Engineer: The target is the protein component of ribonuclease P from Helicobacter, and the site is a mostly helical surface with adjoining strand and loop residues. The binder is a nanobody, numbered sequentially along its chain.

Target sequence: MKLDSLKTKAEFDFIYKNARRFFHKSFVLYALRISHYKPKHFKDKRILEGIKSHQATLYLGLSISRKIGKANKRNLIKRRVRAIVYENRATFADFIFVFVAKEGITNVDFATLRADILFSFVKICEMYAKAPKAPMSRIES

Starting nanobody: QVQLVETGGGLVQPGGSLRLSCTASGFTFSLYIMTWYRQAPGKQRELVAVILAGGGFTNYTDSVRGRFTISRDNTKNMVYLQMNSLKPEDTAVYYCNVLLGDSWGQGTQVTVSS

Folding the sequences together gives this model.
């Protein structure tokens, strides 16, 4: 399972528009399940195809503005979030994530941040699990 | 080819305990987040508990927090649910699965009856 990055404003905006999200006091987590997403607009389809052209199974965008803190603190948050996502990459395969840091996140210890991010992902997965599935009329073997 | 086999259910009085087991095969178990769900008659399947691949984080739905404990043994490809202080409202068929999994076992019936 390969993890790659989102880099462009268009890619981030695509996720902000189309992904499920969970609001936490210290961050917002966006997650889009690639296999379940059907683009309605040509622009969205083109952006998704551009992301998928990197041939990873999992993608992560990090939005950690300068208002969050000094560069060393922001870089620490980036490394921690990437590590959490990578540690669970088998479960997170087929997803595009965007993580948006909020003020106060620099005061959260790593164990708490890890637990809160993973809980947010579980809650987003519940949203996908509740979505209706297309009916199947044949027996799978 | 994912297979999940739930065992350990039964009939128990209120306040009693049961330990559910789930044997998993057909995937690299140690890499996946595992969950327990339950489904009472006439209700939608609901998440009960979740455990991370490494076992270092667990979480629970509010109605079972403090009474149920999820655990895993990655060497045996097993996930467990210890259920204490059982209540009639815990009566359901219990299922394990990988998070977002589409393959379901038969489940194991838990009946809490006075």
């Amino acid at each position: 399972m390969k993890l790659d990055s989102l880099k462009t404003k268009a890619e981030f905006d695509f996720i902000y528009k189309n992904a499920r999200r969970f609001f936490h006091k210290s961050f917002v987590l966006y997650a889009l399940r690639i296999s379940h997403y059907k683009p309605k607009h040509f622009k969205d389809k083109r952006i998704l195809e551009g992301i998928k052209s990197h041939q990873a199974t999992l993608y992560l965008g990090l939005s950690i503005s300068r208002k969050i803190g000094k560069a060393n603190k922001r870089n620490l948050i980036k490394r921690r979030v990437r590590a959490i996502v990578y540690e669970n990459r088998a479960t997170f395969a087929d997803f595009i994530f965007v993580f948006v840091a909020k003020e106060g996140i620099t005061n959260v210890d790593f164990a708490t941040l890890r637990a809160d991010i993973l809980f947010s992902f579980v809650k987003i997965c519940e949203m996908y699990a509740k979505a209706p599935k297309a009916p199947m009329s044949r027996i799978e073997s | 080819q994912v297979q999940l086999v739930e065992t350990g259910g039964g009939l128990v009085q209120p306040g009693g305990s049961l330990r559910l087991s789930c044997t998993a095969s057909g995937f690299t178990f140690s890499l996946y987040i595992m969950t327990w769900y339950r489904q009472a008659p006439g209700k939608q399947r609901e998440l009960v508990a979740v455990i991370l691949a490494g076992g270092g984080f667990t979480n629970y739905t509010d109605s079972v927090r403090g009474r149920f404990t999820i655990s895993r043994d990655n060497t045996k490809n097993m996930v467990y649910l210890q259920m204490n202080s059982l209540k009639p409202e815990d009566t359901a068929v219990y299922y394990c699965n990988v998070l977002l999994g589409d393959s379901w076992g038969q489940g194991t019936q838990v009946t809490v009856s006075s």

Analyst: The structures are modelled rather than measured, so every effect on binding is a prediction too. Substitutions are always in the binder, and each trial is compared with the parent sequence, meaning the best design so far.

Engineer: Does combining L31->D, A53->T, G55->S and L100->G improve or worsen binding?

Analyst: It is predicted to worsen it, so the parent sequence stays. Leucine side chains disappear from CDR1 and CDR3, but neither this variant nor the starting nanobody has a reliable placement on the target, so contacts cannot explain the result.

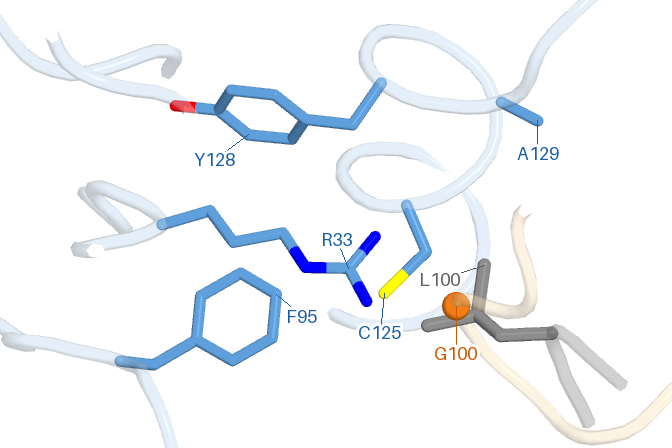
L100->G near target R33, F95 and C125, with the old side chain gray, the new one orange and target residues blue. In every panel, a dashed line is a polar contact in that particular model; only those that persist from model to model count as bonds in the text.

Engineer: How is binding affected by F57->Y with L100->S?

Analyst: Hardly at all in the prediction, and neither is carried forward. The variant does have a defined placement: Y57 in CDR2 rests on target A115, while S100 lies against target F95 and hydrogen-bonds through its backbone to target R33. Those contacts bring no clear advantage.

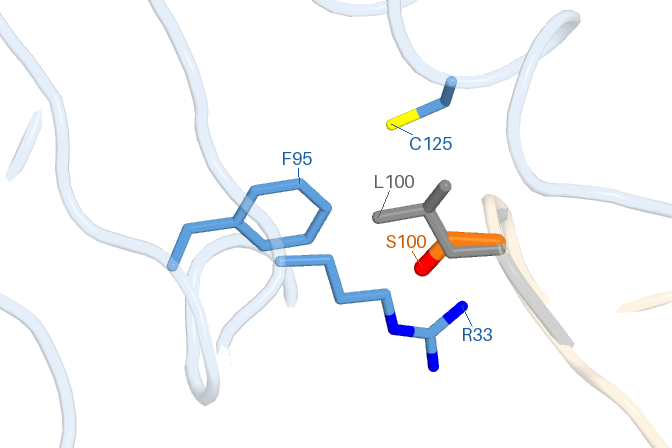
L100->S near target R33, F95 and C125, with the old binder laid onto the new pose.

Engineer: Would you keep or drop the variant with L52->G and A53->V?

Analyst: Keep it as the new parent sequence; predicted binding improves greatly. The nanobody takes up a defined position, although G52 makes no lasting contact and V53 only grazes target E87 and N88. Removing the leucine may let CDR2 approach or bend more easily, but the two substitutions cannot be credited separately.

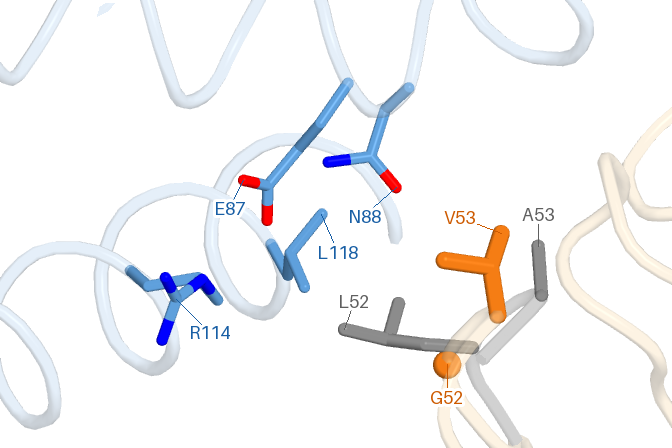
L52->G and A53->V near target E87, N88, R114 and L118.

Engineer: With I33->V, F57->E, T58->S and L100->K, does it bind less or more avidly than the parent sequence?

Analyst: Far more avidly, by prediction, and all four carry forward. L100 lay against target R33, F95 and C125. K100 keeps the latter two and hydrogen-bonds to the target backbone at T91 and A93. Lysine's amine suits backbone carbonyls, which may outweigh the like charge of nearby target R33. In CDR1, V33 keeps a backbone hydrogen bond to target T91 and adds contact with target L118.

E57 trades phenylalanine's packing on target A115, L118 and F119 for contact with target R114, close to the like-charged target E87, and S58 brushes target A115. The pose shifts as well: framework Y37 now hydrogen-bonds to target E126, while framework L47 moves from there to target F119.

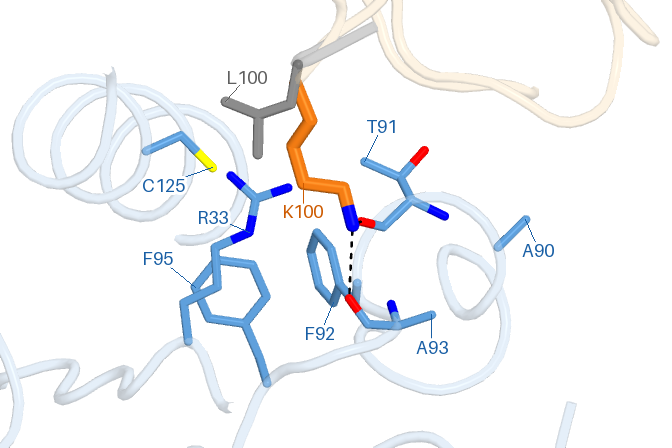
L100->K among target R33, T91, A93, F95 and C125.

Engineer: How does V33->M with L99->A stack up against the parent sequence?

Analyst: Ahead of it on predicted binding, so this becomes the parent sequence. M33 keeps valine's contacts and extends to target N88, F92 and F121, as suits a long, flexible, nonpolar side chain. In CDR3, L99 lay against target T91, F121, V122 and C125, whereas A99 only skims the surface, possibly making room for methionine. Binder T35 also gains contact with target V122, and binder N59 a hydrogen bond to target D116.

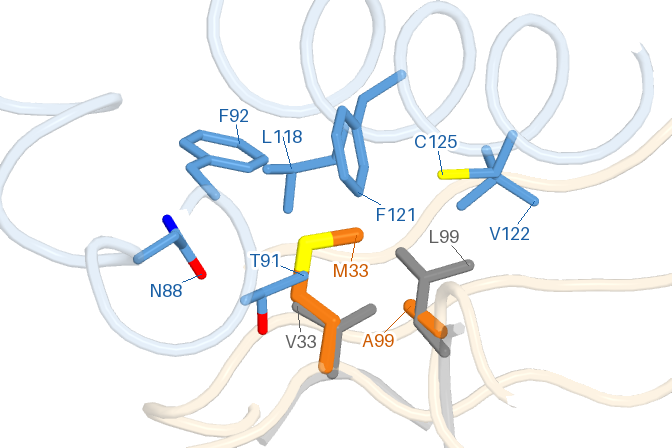
V33->M and L99->A near target T91, F92, L118, F121 and V122.

Engineer: What is the net effect of Y32->N, T35->S, V50->T and S58->E?

Analyst: A large predicted loss in binding, so they are left behind. In the parent sequence, Y32 covers target A90 and T91, T35 meets target V122, and V50 meets target L118 and V122. The variant has no dependable pose, plausibly because smaller or more polar side chains suit this largely nonpolar surface poorly.

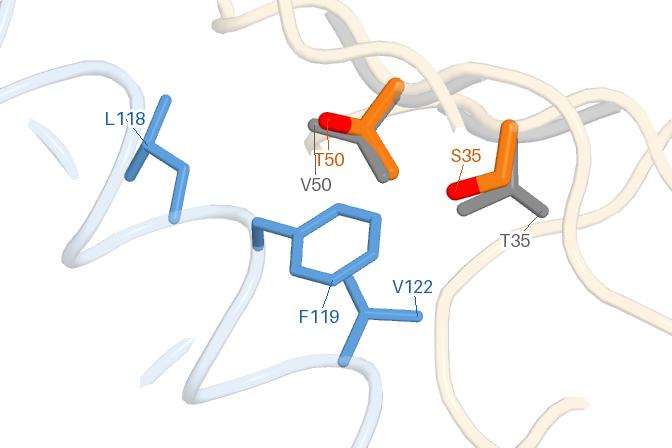
V50->T and T35->S near target L118, F119 and V122, with the variant laid onto the earlier design's pose.

Engineer: Do E57->N and S58->M improve or worsen binding?

Analyst: Neither; the prediction looks neutral, and the parent sequence stands. N57 still lies against target R114 and L118 without putting a negative charge beside target E87, and M58, like serine, only grazes target A115. Any electrostatic relief may be offset as binder V50 leaves target L118 and binder N59 loses its bond to target D116.

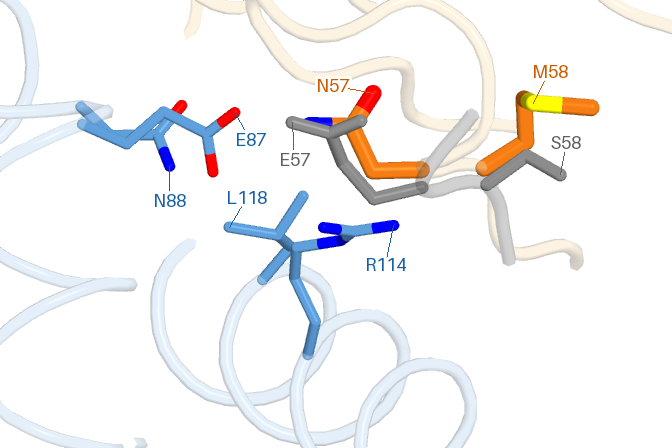
E57->N and S58->M near target E87, N88, R114 and L118.

Engineer: How is binding affected by G56->D and N59->I?

Analyst: Negatively, in the prediction, so neither stays. Position 56 remains out of steady contact. I59 preserves packing on target A115 and F119, but its side chain cannot make asparagine's hydrogen bonds to target D116 and the A115 backbone. That loss may matter, and new salt bridges from binder E57 to target R114 and binder D102 to target R33 do not rescue the variant.

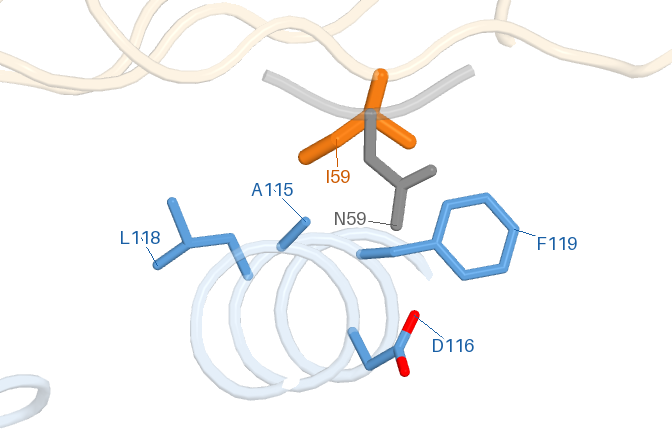
N59->I beside target A115, D116, L118 and F119.

Engineer: Would you keep or drop Y32->S with S58->D?

Analyst: Drop it; predicted binding suffers badly. The tyrosine ring lay across target A90 and T91, while serine scarcely reaches the latter. D58 stays marginal at target A115. Binder M33 also loses target N88 and F92, so the ring may help seat CDR1, though the added charge could contribute to the loss.

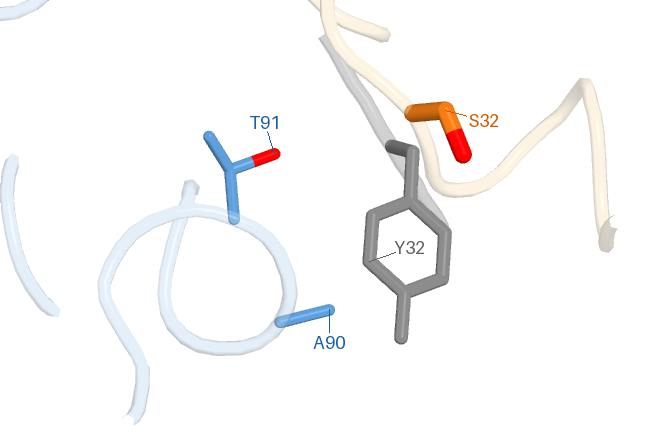
Y32->S beside target A90 and T91.

Engineer: Does the variant with L31->R and V50->L bind less or more avidly?

Analyst: It is expected to bind less avidly and is set aside. R31, like leucine, just brushes target A90 and T91. L50 adds target F119 to valine's contacts, but binder M33 loses target N88 and F92, and binder E57 loses target L118. Extra bulk at position 50 may buy local contact at the expense of the surrounding fit.

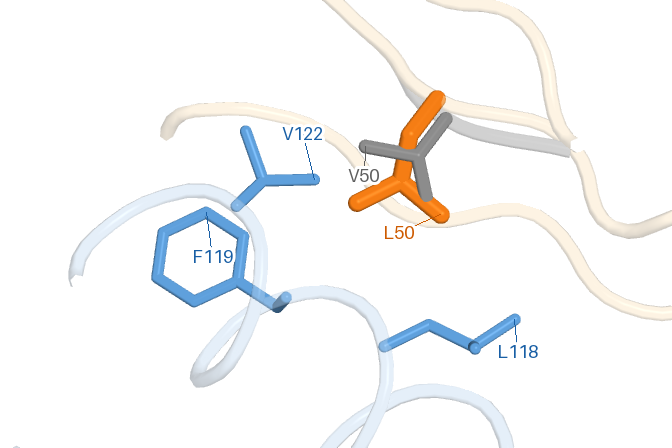
V50->L beside target L118, F119 and V122.

Engineer: How does A99->Q with K100->D compare with the parent sequence?

Analyst: Far behind it on computed binding. Q99 reaches further than alanine, onto target T91, F121 and V122, and D100 forms a salt bridge with target R33. However, lysine's hydrogen bonds to the target backbone at A90, T91 and A93 vanish, the pose moves, and binder M33 and V50 lose some packing. Pairing charges here seems a poor trade for that arrangement.

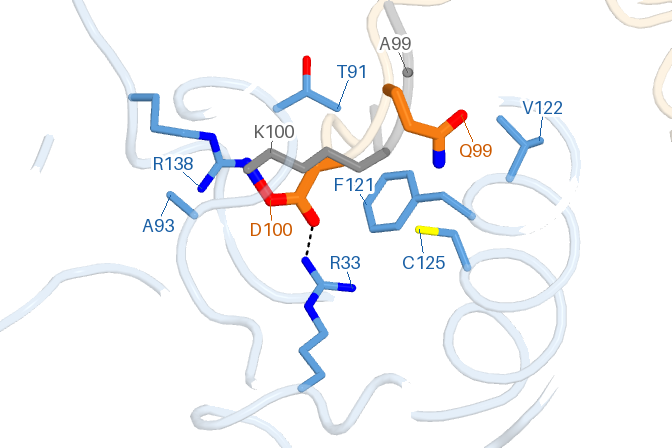
K100->D and A99->Q near target R33, T91, A93, F121 and V122.

Engineer: What is the net effect of G52->D, E57->F, S58->T and K100->G?

Analyst: A large net loss in predicted binding, leaving the parent sequence unchanged. G100 bonds through its backbone to target R33 but cannot replace lysine's reach. D52 and T58 touch the target only lightly, while F57 meets target A111 and R114. The nanobody shifts, pulling its V50 off target L118 and V122. No single substitution can take the blame.

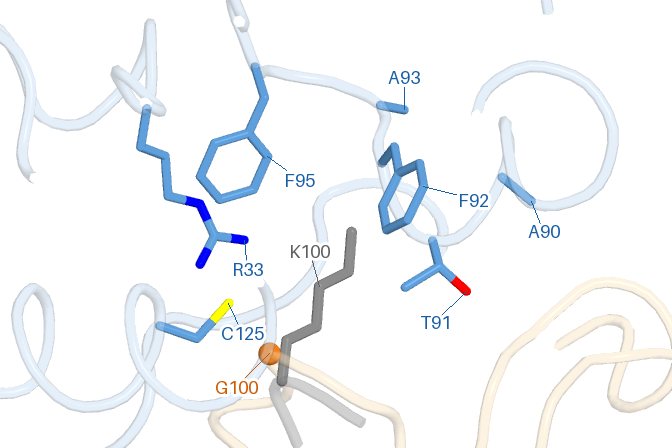
K100->G near target R33, A90, T91 and A93.

Engineer: Do M33->T, T35->F, V53->D and S58->Y improve or worsen binding?

Analyst: They worsen predicted binding sharply and are discarded. No trustworthy pose remains, so the reasons are inferences. Threonine lacks methionine's reach toward target F92 and F121, F35 may crowd target V122, and D53 puts an acid where valine skimmed target E87.

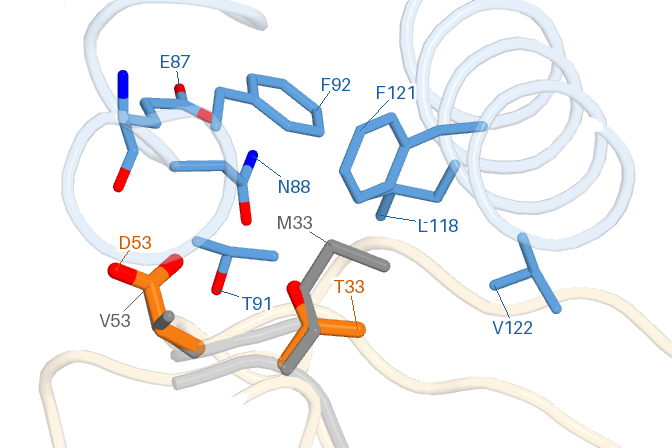
M33->T and V53->D with target E87, N88, F92, L118 and F121.

Engineer: How is binding affected by V53->A and E57->Y?

Analyst: Negatively, as modelled, so the parent sequence holds. Y57 keeps packing on target R114 and L118 and replaces a like-charge pairing with hydrogen bonds to target E87 and N88. A53 loses only a light touch on target E87. These contacts look mostly favorable and do not explain the decline.

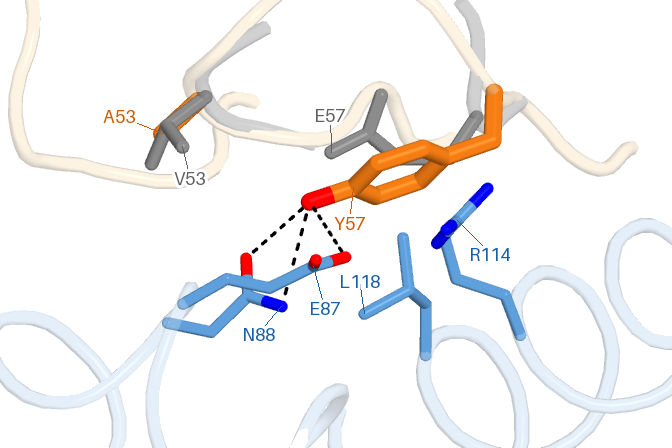
E57->Y and V53->A near target E87, N88, R114 and L118.

Engineer: Would you keep the variant with L31->N, V50->P, E57->Y and K100->T?

Analyst: Drop it; expected binding falls steeply. In the shifted pose, N31, Y57 and T100 have no persistent target contact, so lysine's hydrogen bonds are gone. P50 loses target L118 and only grazes target V122. Proline also lacks a backbone hydrogen-bond donor and might distort the start of CDR2.

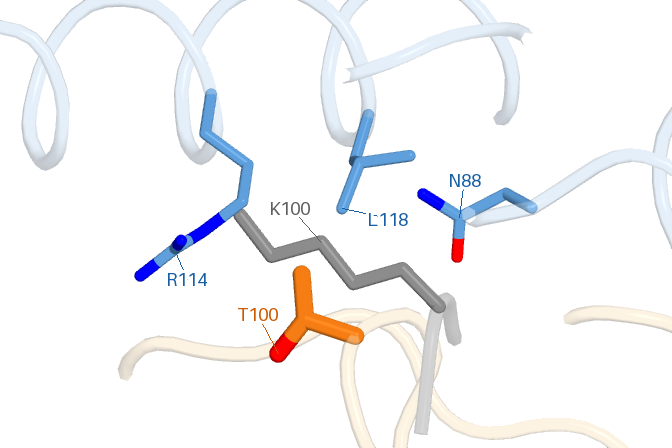
K100->T with target N88, R114 and L118, the old binder laid onto the new pose.

Engineer: With L31->F and V50->N, does it bind less or more avidly than the parent sequence?

Analyst: Much less avidly, the prediction says, and no reliable placement emerges. L31 was peripheral, while V50 sat against target L118 and V122. Burying a polar amide against those hydrocarbon side chains is a plausible cost, although the phenylalanine's effect is not isolated.

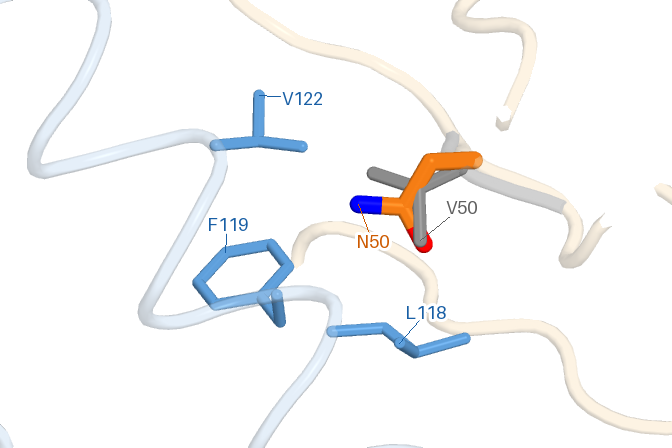
V50->N near target L118, F119 and V122, with the variant laid onto the earlier design's pose.

Engineer: How does T35->I with N59->H stack up?

Analyst: Far behind the parent sequence on modelled binding. I35 still meets target V122, and H59 retains target D116 and F119 but loses target A115. The pose changes, costing binder M33 its contacts with target N88 and F92, and binder Y37 its hydrogen bond to target E126. The larger side chains may upset a close fit.

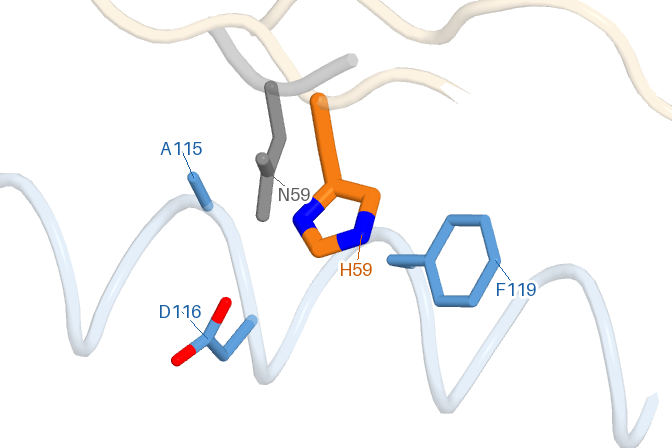
N59->H beside target A115, D116 and F119.

Engineer: What is the net effect of V53->L with A99->G?

Analyst: A net loss in predicted binding, so neither is kept. L53 brushes target E87 and N88 as valine did, and G99, like alanine, makes only light contact. Binder L47 gains contacts with target K123 and E126, but binder Y37 loses its bond to the latter, and binder M33 again leaves target N88 and F92. Glycine may loosen CDR3, though the contacts do not settle the cause.

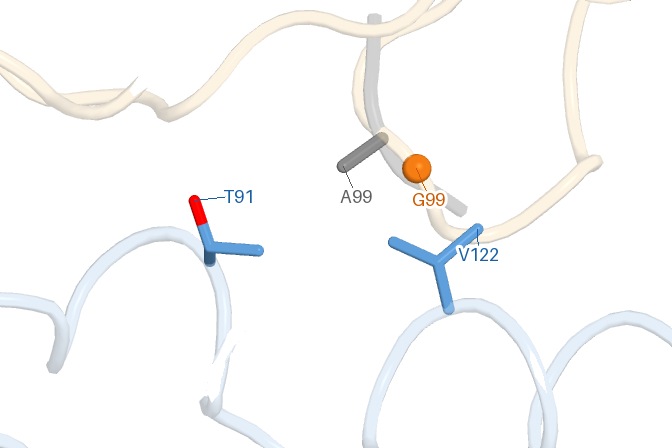
A99->G near target T91 and V122.

Engineer: Which design is best overall?

Analyst: The one from the fifth trial, carrying I33->M, L52->G, A53->V, F57->E, T58->S, L99->A and L100->K relative to the start. Its predicted binding is far better than the starting nanobody's, and its interface is confidently modelled.

Final sequence: QVQLVETGGGLVQPGGSLRLSCTASGFTFSLYMMTWYRQAPGKQRELVAVIGVGGGESNYTDSVRGRFTISRDNTKNMVYLQMNSLKPEDTAVYYCNVAKGDSWGQGTQVTVSS

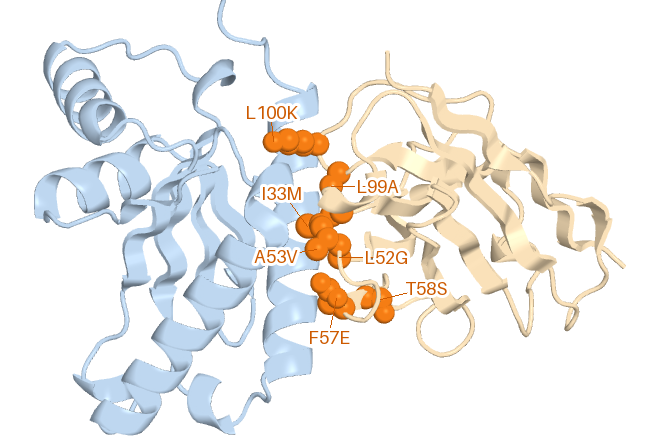
The whole final complex, with the target pale blue, the binder pale orange and side chains that differ from the start as orange spheres.

Engineer: What does this target want from a binder?

Analyst: The predictions favor closely fitted nonpolar packing, bordered by hydrogen bonds. Binder position 33 suits a long, flexible hydrophobic side chain reaching target F92, L118 and F121, beside an aromatic Y32 over target A90 and T91. Compact T35 and V50 on the binder, with framework L47, cover the target's L118, F119 and V122 patch.

Around that core, they favor a long hydrogen-bond donor, K100, for the target backbone at A90, T91 and A93; an amide, N59, for target A115 and D116; and framework Y37 for target E126. Small residues at binder positions 52 and 99 accompany the gains. Position 57, against target R114 and L118, appears to accept glutamate or asparagine.

Since substitutions come in groups, the cautions are inferences. The predictions disfavor shrinking binder Y32, enlarging T35, making V50 polar or bulkier, and replacing N59 or K100. They also disfavor gaining a salt bridge or a local contact at the cost of the packing around binder M33.